Antibody recognition of a Streptomyces STAS domain

The target is a STAS domain-containing protein from Streptomyces, possibly one domain of a longer chain. Its site is a stretch of strands and loops that mixes an acidic turn and scattered charges with patches of small or nonpolar side chains. The binder is an antibody Fv, numbered sequentially along each chain.

Target sequence: MTTSTSPGQQLPLAISADDERVIVTFHGVLYSSMALALEEQLQDPRLSGSREWLFDMGAVERIDLVCAYALLRVAGAAAAPSVRVTHANRRVERTLHHAGLHAVATFDA

Starting heavy (VH) and light (VL) chains: VH: QVQLVQSGAEVKKPGASVKVSCKASGYTFNHYGMHWVRQAPGQRPEWMGWIQTILGVTKYSQKFQDRVNLTRDTSASTVFMELINLRFEDTAIYYCIRMGEDAPWGQGTLVTVSS VL: EIVLTQSPLSLPVTLGQPASISCRSSQDLLFSGGNTYLNWFQQRPGQSPRRLIYKVSNRASGVPDRFSGSGSGTDFTLRISRVEAEDIGVYYCMQSRQRPYTFGQGTRLEIK

The predicted pose of the binder on its target:
């Protein structure tokens, strides 16, 4: 079995500016194998240049716990701005909460 | 110089559909999503939805979510708005908007629904 | 959904005199990062809207300094210190705090 995530631009996410906020739009399933690449992609200067981040989870079916910890590390960095999670389904929200993301991010309904 | 150039005016019958294009230039297309707004004669603008250009993930206002479809062609730096099952009250000018700094609007596309 | 209410809806003014337009929001427009997402747009006859003010009080590029914005929470004001003939049009407040983005009813600025 040789299922691997291709490096770089293959992650199911994209970063968009929207006014003074940066939206990280996630899509599909975030597998454990993506966690390192996820942290690397979220070093994008557009994120560090903004005080307001939105993690849009509306198109996400599932996130593995290792990826949720990666988001916690990114959102919890000393320079991280206000982080908000939007539209997470119940399964996704539970995993993010289990990883502790609620300590550094605000969850919207 | 940022520009959003939209396709030309359309006249449609009730029940038909319309697809409006918006070609972006002068900025990094993939760094922004695109919003769509319409303005009926004499009325305030009304937000219809947004598309993330790389992934094609969309958000729609509840009013339009059953009739609007936003798509994009990243190789052409173009987004499209399709509205189906047109009604007389859909007569409006439709605008694309890139939100950010100057918040440019397209020039608008008049869609007239007439029998 | 956030409702924005403008007053007045029609604003006749004499050239060279000040003008003031109010916008009241049904909800606080402060976002969790400390920005208040209240915008002002100008729509001249036959044209697309143009952003004048963003984040309550910041003038967009190329906007004359006779335009200023103020306010906080749910109450906001656009001021024109000296109205010029080119200022004729409809002015909208708009919130980009949350989707769906919403506009006020508009204030039609007229000379005389």
């Amino acid at each position: 079995m040789t299922t691997s995530t291709s490096p770089g631009q293959q992650l199911p996410l994209a970063i968009s500016a929207d006014d003074e906020r940066v939206i990280v739009t996630f899509h599909g399933v975030l597998y454990s194998s993506m966690a390192l690449a996820l942290e690397e992609q979220l070093q994008d200067p557009r994120l560090s240049g903004s005080r307001e981040w939105l993690f849009d989870m509306g198109a996400v079916e599932r996130i593995d716990l290792v990826c949720a910890y990666a988001l916690l590390r990114v959102a919890g960095a000393a320079a991280a701005p206000s982080v908000r999670v939007t539209h997470a389904n119940r399964r996704v929200e539970r995993t993010l909460h289990h990883a502790g993301l609620h300590a550094v991010a605000t969850f919207d309904a | 110089q940022v520009q959003l150039v939209q396709s030309g005016a359309e006249v449609k019958k009730p029940g038909a559909s319309v697809k409006v294009s918006c070609k972006a230039s002068g900025y990094t297309f993939n760094h922004y999503g695109m919003h769509w707004v319409r303005q009926a004669p004499g009325q305030r603008p009304e937000w219809m939805g947004w598309i993330q250009t790389i992934l094609g993930v969309t958000k729609y206002s509840q009013k339009f979510q059953d009739r609007v479809n936003l798509t994009r062609d990243t190789s052409a730096s173009t987004v499209f708005m399709e509205l189906i099952n047109l009604r007389f009250e859909d007569t409006a000018i439709y605008y694309c908007i890139r939100m950010g700094e100057d918040a440019p609007w397209g020039q608008g596309t008049l869609v007239t629904v007439s029998s | 959904e956030i409702v924005l209410t403008q007053s007045p809806l029609s604003l006749p003014v004499t050239l060279g005199q000040p003008a003031s337009i109010s916008c009241r929001s049904s909800q606080d427009l402060l976002f969790s990062g400390g920005n208040t997402y209240l915008n002002w747009f100008q729509q001249r006859p036959g044209q697309s809207p143009r952003r004048l003010i963003y984040k309550v009080s910041n003038r967009a590029s190329g906007v004359p300094d006779r335009f200023s914005g103020s306010g906080s929470g749910t109450d906001f004001t656009l001021r024109i210190s000296r109205v010029e003939a080119e200022d004729i049009g409809v002015y909208y407040c708009m919130q980009s705090r949350q989707r769906p983005y919403t506009f006020g009813q508009g204030t039609r600025l007229e000379i005389k």

Every structure and effect described here is a computed prediction without experimental confirmation. Each trial is compared with the reference, the best design so far, which is initially the starting antibody. Residues marked heavy or light belong to the binder.

1. The swap is heavy Val57 to Thr, in CDR-H2, where the valine rests against target Thr25 and Ala59. Predicted binding of the mutant is greatly diminished, and the swap is dropped. No reliable pose emerges, so the new contacts are unknown. Threonine has nearly the shape of valine, which suggests that a hydroxyl is unwelcome on this nonpolar patch.

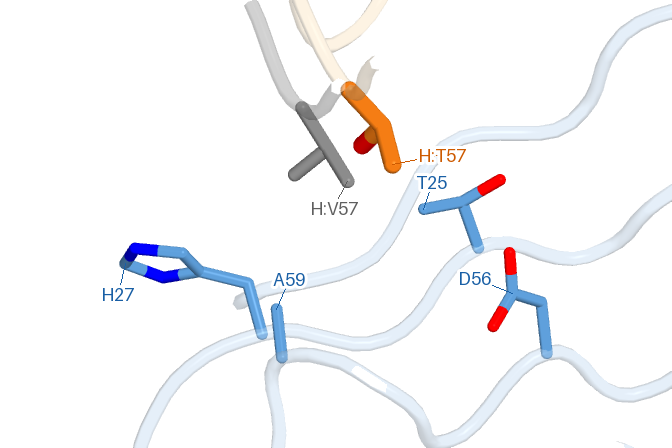
Heavy Val57 to Thr, laid onto the earlier pose near target Thr25, His27, Asp56 and Ala59, with the old side chain gray, the new one orange and target residues blue. Here and below, any dashes link polar atoms that lie close in one sampled model; the text goes by what most predictions agree on, which may be fewer bonds.

2. Light Ser32 to Tyr changes a CDR-L1 residue that hydrogen-bonds to target Ser82 and Arg84. The variant looks, in the prediction, like a far worse binder than the reference, and serine stays. The antibody cannot be placed with confidence. Tyrosine keeps a hydroxyl but holds it beyond a bulky ring, probably too far out to make the same bonds.

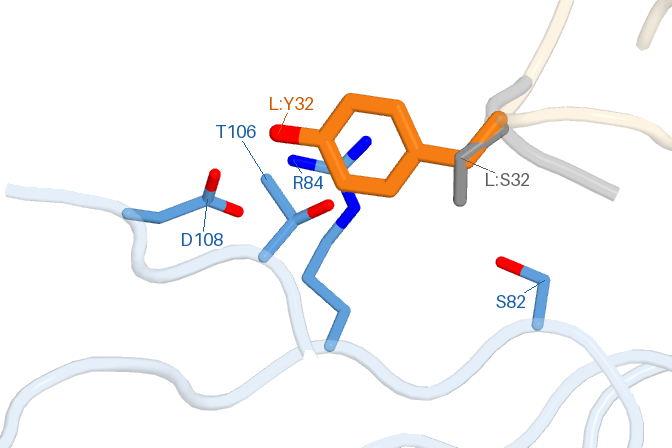
Light Ser32 to Tyr, laid onto the earlier pose near target Ser82, Arg84, Thr106 and Asp108.

3. Heavy His31 to Phe alters a CDR-H1 residue that lies against target Arg46 and makes a backbone-to-backbone hydrogen bond with target Ala17. Per the model, the swap probably lowers affinity sharply, and it is set aside. Phenylalanine keeps both interactions, so local contacts do not explain the result. Farther away, light Tyr37 leaves target Glu20 and light Arg99 loses its salt bridge to target Asp18.

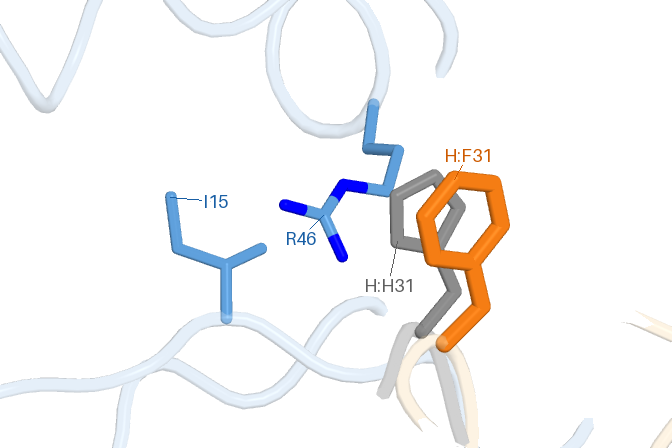
Heavy His31 to Phe, with target Ile15 and Arg46.

4. Heavy Gly33 to Leu adds a side chain where CDR-H1 only grazes target Ser16 and Ala17. Predicted affinity decreases steeply, and glycine is retained. The variant has no dependable pose. Glycine may be what lets the loop approach this target strand, leaving no room for leucine.

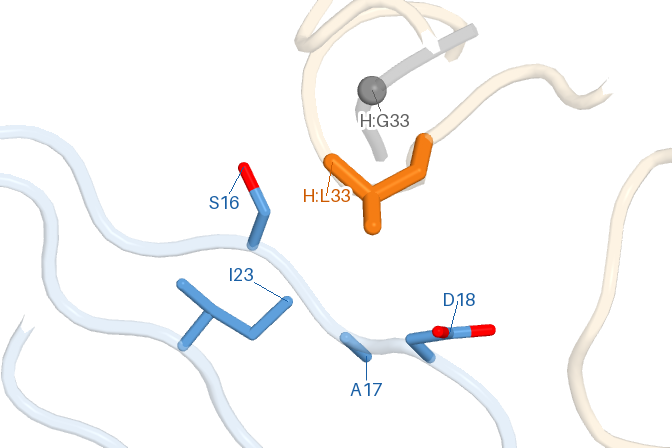
Heavy Gly33 to Leu near target Ser16, Ala17, Asp18 and Ile23.

5. This trial pairs heavy Val57 to Leu with light Arg97 to Ser. The valine contacts target Thr25 and Ala59; the arginine, in CDR-L3, makes a backbone hydrogen bond with target Arg21 and sits near the like charge of target Arg84. Relative to the reference, the pair makes the antibody a poorer predicted binder, and neither swap is kept. The leucine only brushes target Thr25, and the serine only brushes target Arg21. Heavy Gln52 also leaves target Thr25, while light Gly33 and Asn35 lose backbone bonds to target Glu52. Looser contact may outweigh any relief of repulsion, but the two swaps cannot be judged separately.

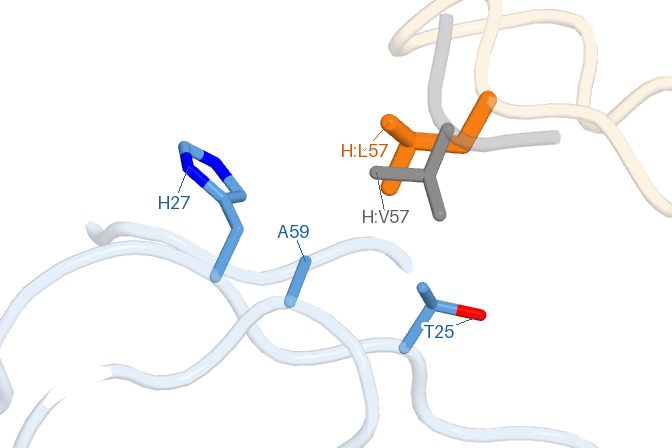
Heavy Val57 to Leu, with target Thr25, His27 and Ala59.

6. Heavy Gln52 to Glu places a charge on a CDR-H2 residue that leans on target Thr25. The computed effect is favorable, and the variant becomes the reference. Glutamate contacts target Ala14 as well as Thr25, while heavy Leu55 trades target Thr25 for Pro12. No salt bridge appears, so the gain may come from how the loop settles on the strands.

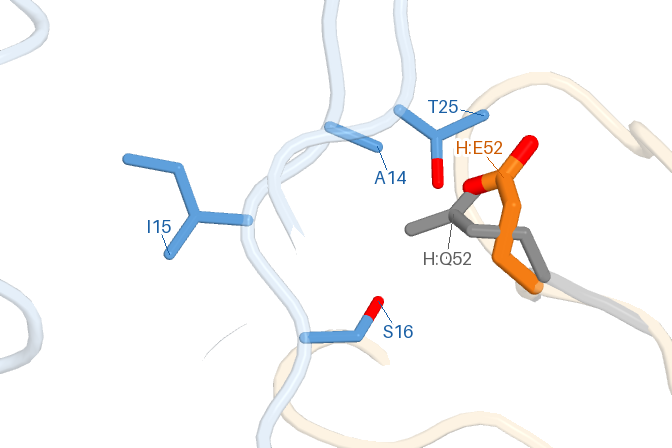
Heavy Gln52 to Glu, with target Ala14, Ile15, Ser16 and Thr25.

7. Light Phe31 to His replaces a CDR-L1 ring that lies across target Arg21, Glu52 and Arg84. Modelled binding of the mutant is much diminished, and the reference stands. The antibody adopts a different pose, with histidine hydrogen-bonding to the backbone of target Gly49 and touching target Arg51. The smaller, more polar ring may hold the original cluster of charged side chains less well.

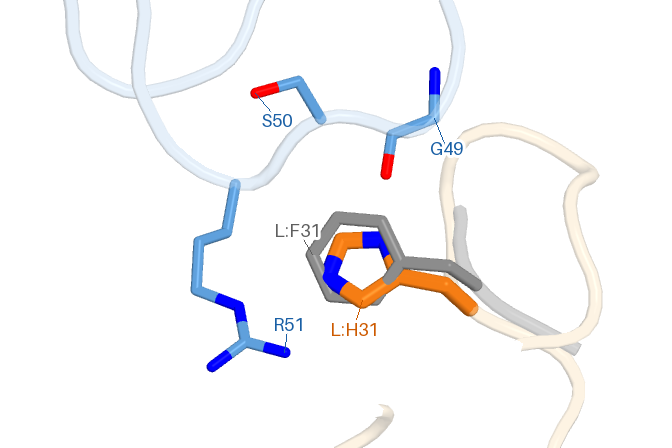
Light Phe31 to His, with the old binder laid onto the new pose near target Gly49, Ser50 and Arg51.

8. Heavy His31 to Val changes the residue that touches target Arg46 and pairs its backbone with target Ala17. The variant looks like a far worse binder in the model and is discarded. It yields no trustworthy pose. Since phenylalanine also fares badly, histidine's polar ring may supply something that nonpolar side chains lack.

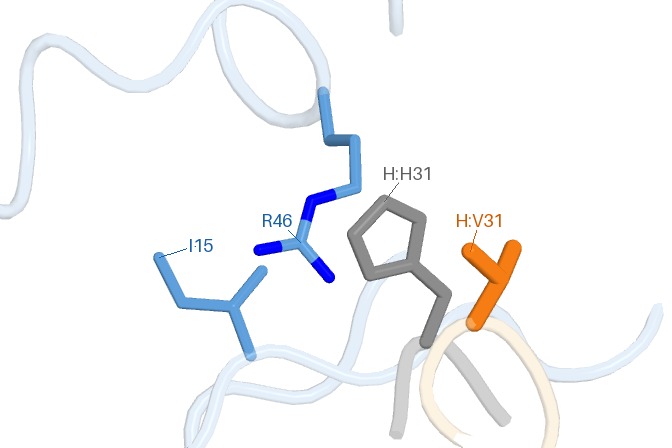
Heavy His31 to Val, laid onto the earlier pose near target Ile15 and Arg46.

9. Heavy Lys59 to His changes a CDR-H2 residue that forms a salt bridge with target Asp56 and a hydrogen bond with target His87. Per the model, the swap probably boosts affinity, and it joins the reference. Histidine hydrogen-bonds to target Asp56 and packs against both partners, while heavy Leu55 regains target Thr25. A ring that offers both polar bonding and surface contact seems to serve better than a flexible charge.

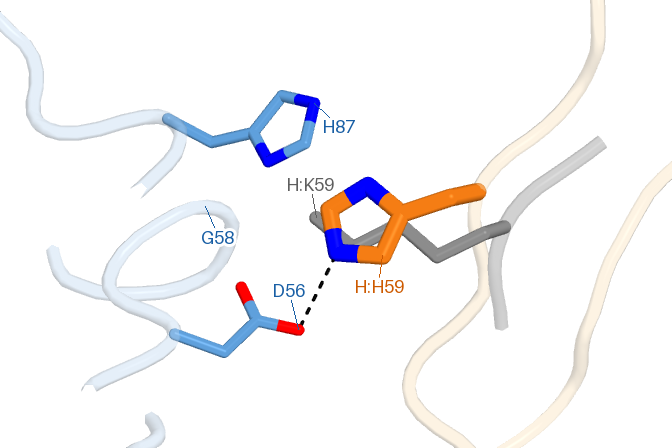
Heavy Lys59 to His, with target Asp56, Gly58 and His87.

10. Light Phe31 to Asp exchanges the ring, now touching target Arg21, Glu52, Leu54 and Arg84, for a small acid. Predicted affinity is roughly maintained, and the reference keeps phenylalanine. Aspartate forms a salt bridge with target Arg84 but sits near the like charge of target Glu52, and light Arg97 loses its backbone bond to target Arg21. The bridge plausibly offsets the lost packing, a compensation that histidine does not provide.

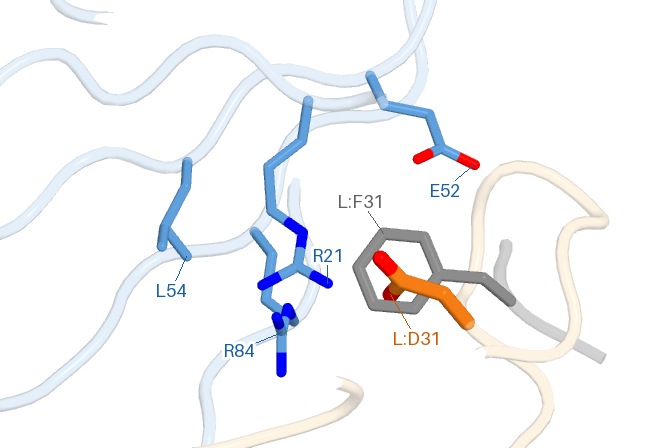
Light Phe31 to Asp, with target Arg21, Glu52, Leu54 and Arg84.

11. This trial pairs heavy Ile54 to Ala with light Ser96 to Asn. The isoleucine, in CDR-H2, rests on target Ala14; the serine, in CDR-L3, makes a backbone hydrogen bond with target Arg21. Relative to the reference, the pair makes the antibody a better predicted binder, and both swaps are carried forward. Alanine scarcely reaches target Ala14, whereas asparagine keeps the backbone bond and adds a hydrogen bond to target Asp19. Heavy Gly100 gains a backbone bond to that same aspartate, though light Gly33 loses one to target Ser82 and light Tyr37 leaves target Glu20. Better bonding around the acidic turn is a plausible cause, but neither swap is tested alone.

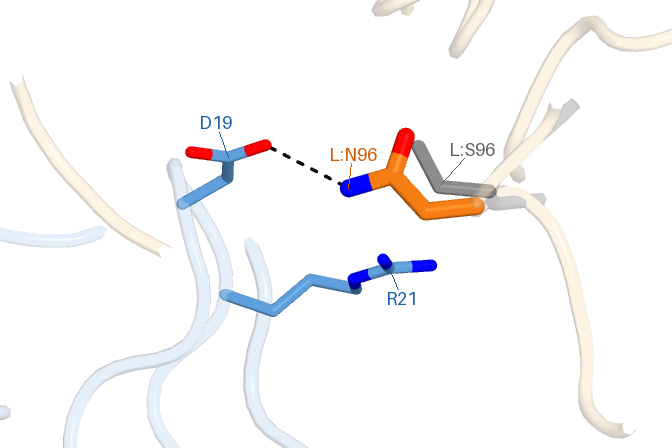
Light Ser96 to Asn, with target Asp19 and Arg21.

12. This trial pairs heavy Ala54 to Tyr with light Ser32 to Asn. The alanine grazes target Ala14, and the serine hydrogen-bonds to target Ser82 and Arg84. The computed effect is strongly unfavorable, and both swaps are dropped. Tyrosine packs against target Ala14 and hydrogen-bonds to target Gln10. Asparagine makes a backbone bond with target Ser82 and a hydrogen bond with target Thr106, but none with target Arg84. A need for small serine would fit trial 2 as well, although the heavy swap may contribute.

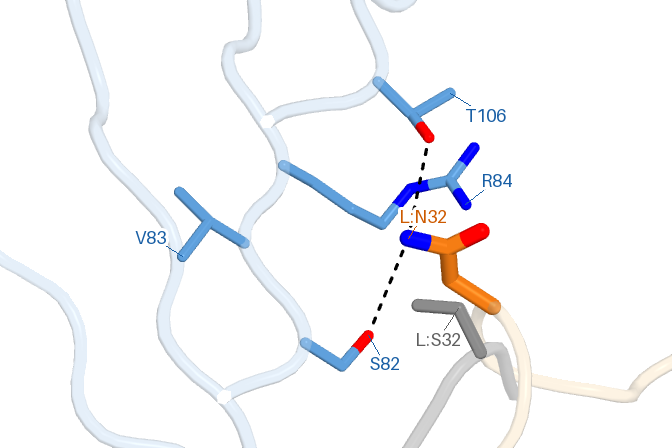
Light Ser32 to Asn, with target Ser82, Val83, Arg84 and Thr106.

13. Light Asn35 to His alters a CDR-L1 residue that touches and hydrogen-bonds to target Glu52. Predicted binding of the mutant is essentially preserved, and the swap is not adopted. Histidine lies against target Glu20 and Glu52 without the hydrogen bond. Light Phe31 and Gly33 lose contacts with target Glu52, while light Gly33, Tyr37 and Arg99 gain contacts with target Ser82, Glu20 and Asp56, respectively. Gains and losses appear to cancel.

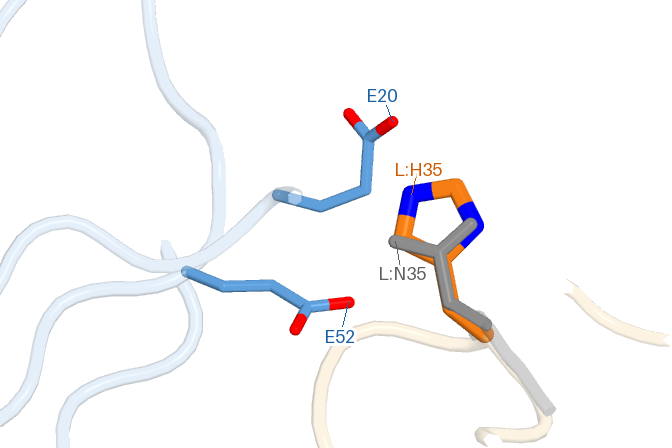
Light Asn35 to His, with target Glu20 and Glu52.

14. Light Tyr54 to Asn shrinks a framework residue that only skims target Glu20. In the model, the variant looks like neither a better nor a worse binder, so tyrosine stays. Asparagine is just as peripheral, though light Arg99 gains a salt bridge to target Asp56. This position probably contributes little.

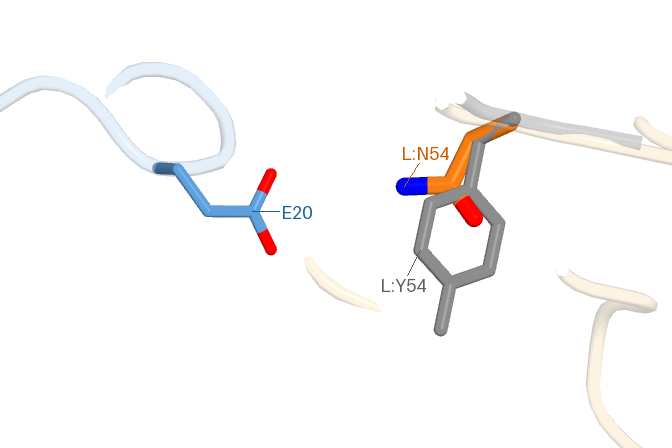
Light Tyr54 to Asn, with target Glu20.

15. Heavy Gly100 to His changes a CDR-H3 residue whose backbone hydrogen-bonds to target Asp19. Per the model, the swap probably leaves affinity about the same, and glycine remains. Histidine packs against that aspartate and bonds to its backbone, and light Tyr37 regains target Glu20. One hold on the turn seems to substitute for another.

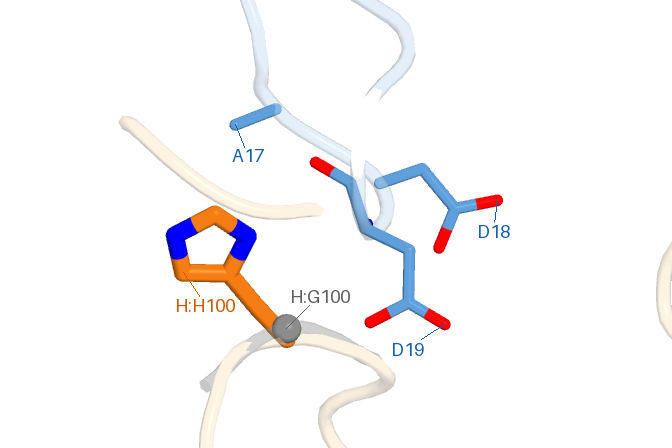
Heavy Gly100 to His, with target Ala17, Asp18 and Asp19.

The best design is the reference from trial 11, which carries heavy Gln52 to Glu, Ile54 to Ala and Lys59 to His, together with light Ser96 to Asn. It has a confidently modelled interface and is predicted to bind far better than the starting antibody.

Final sequences: VH: QVQLVQSGAEVKKPGASVKVSCKASGYTFNHYGMHWVRQAPGQRPEWMGWIETALGVTHYSQKFQDRVNLTRDTSASTVFMELINLRFEDTAIYYCIRMGEDAPWGQGTLVTVSS VL: EIVLTQSPLSLPVTLGQPASISCRSSQDLLFSGGNTYLNWFQQRPGQSPRRLIYKVSNRASGVPDRFSGSGSGTDFTLRISRVEAEDIGVYYCMQNRQRPYTFGQGTRLEIK

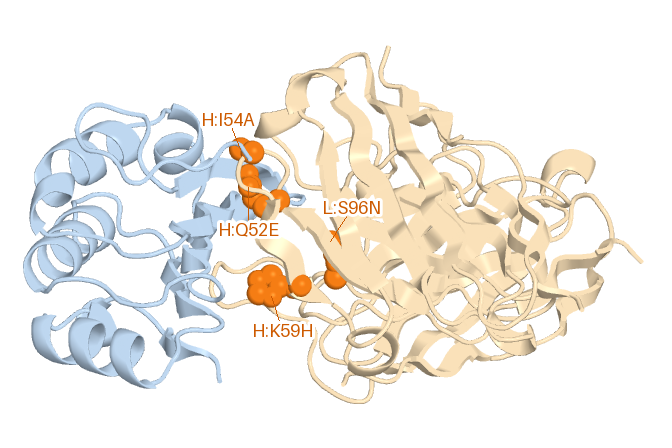
The final complex, with the target pale blue, the binder pale orange and side chains that differ from the start as orange spheres.

The predictions favor a binder that surrounds the target's acidic turn with hydrogen-bond donors and positive charges. Heavy His35 and light Tyr101 meet target Asp18; light Arg51, light Asn96 and the CDR-H3 backbone meet target Asp19; and light Lys55 meets target Glu20. On the strands, the preferred heavy residues are nonpolar Val57 over target Thr25 and Ala59, Glu52 beside target Ala14, and His59 against target Asp56 and His87. Around target Arg84, the predictions favor a small hydroxyl at light position 32 and either broad phenylalanine packing or an aspartate salt bridge at light position 31.

They disfavor nonpolar replacements for heavy His31, bulk at heavy Gly33 or light Ser32, a hydroxyl at heavy position 57, and histidine at light position 31. Light positions 35 and 54 and heavy position 100 tolerate the swaps tried, with no predicted gain.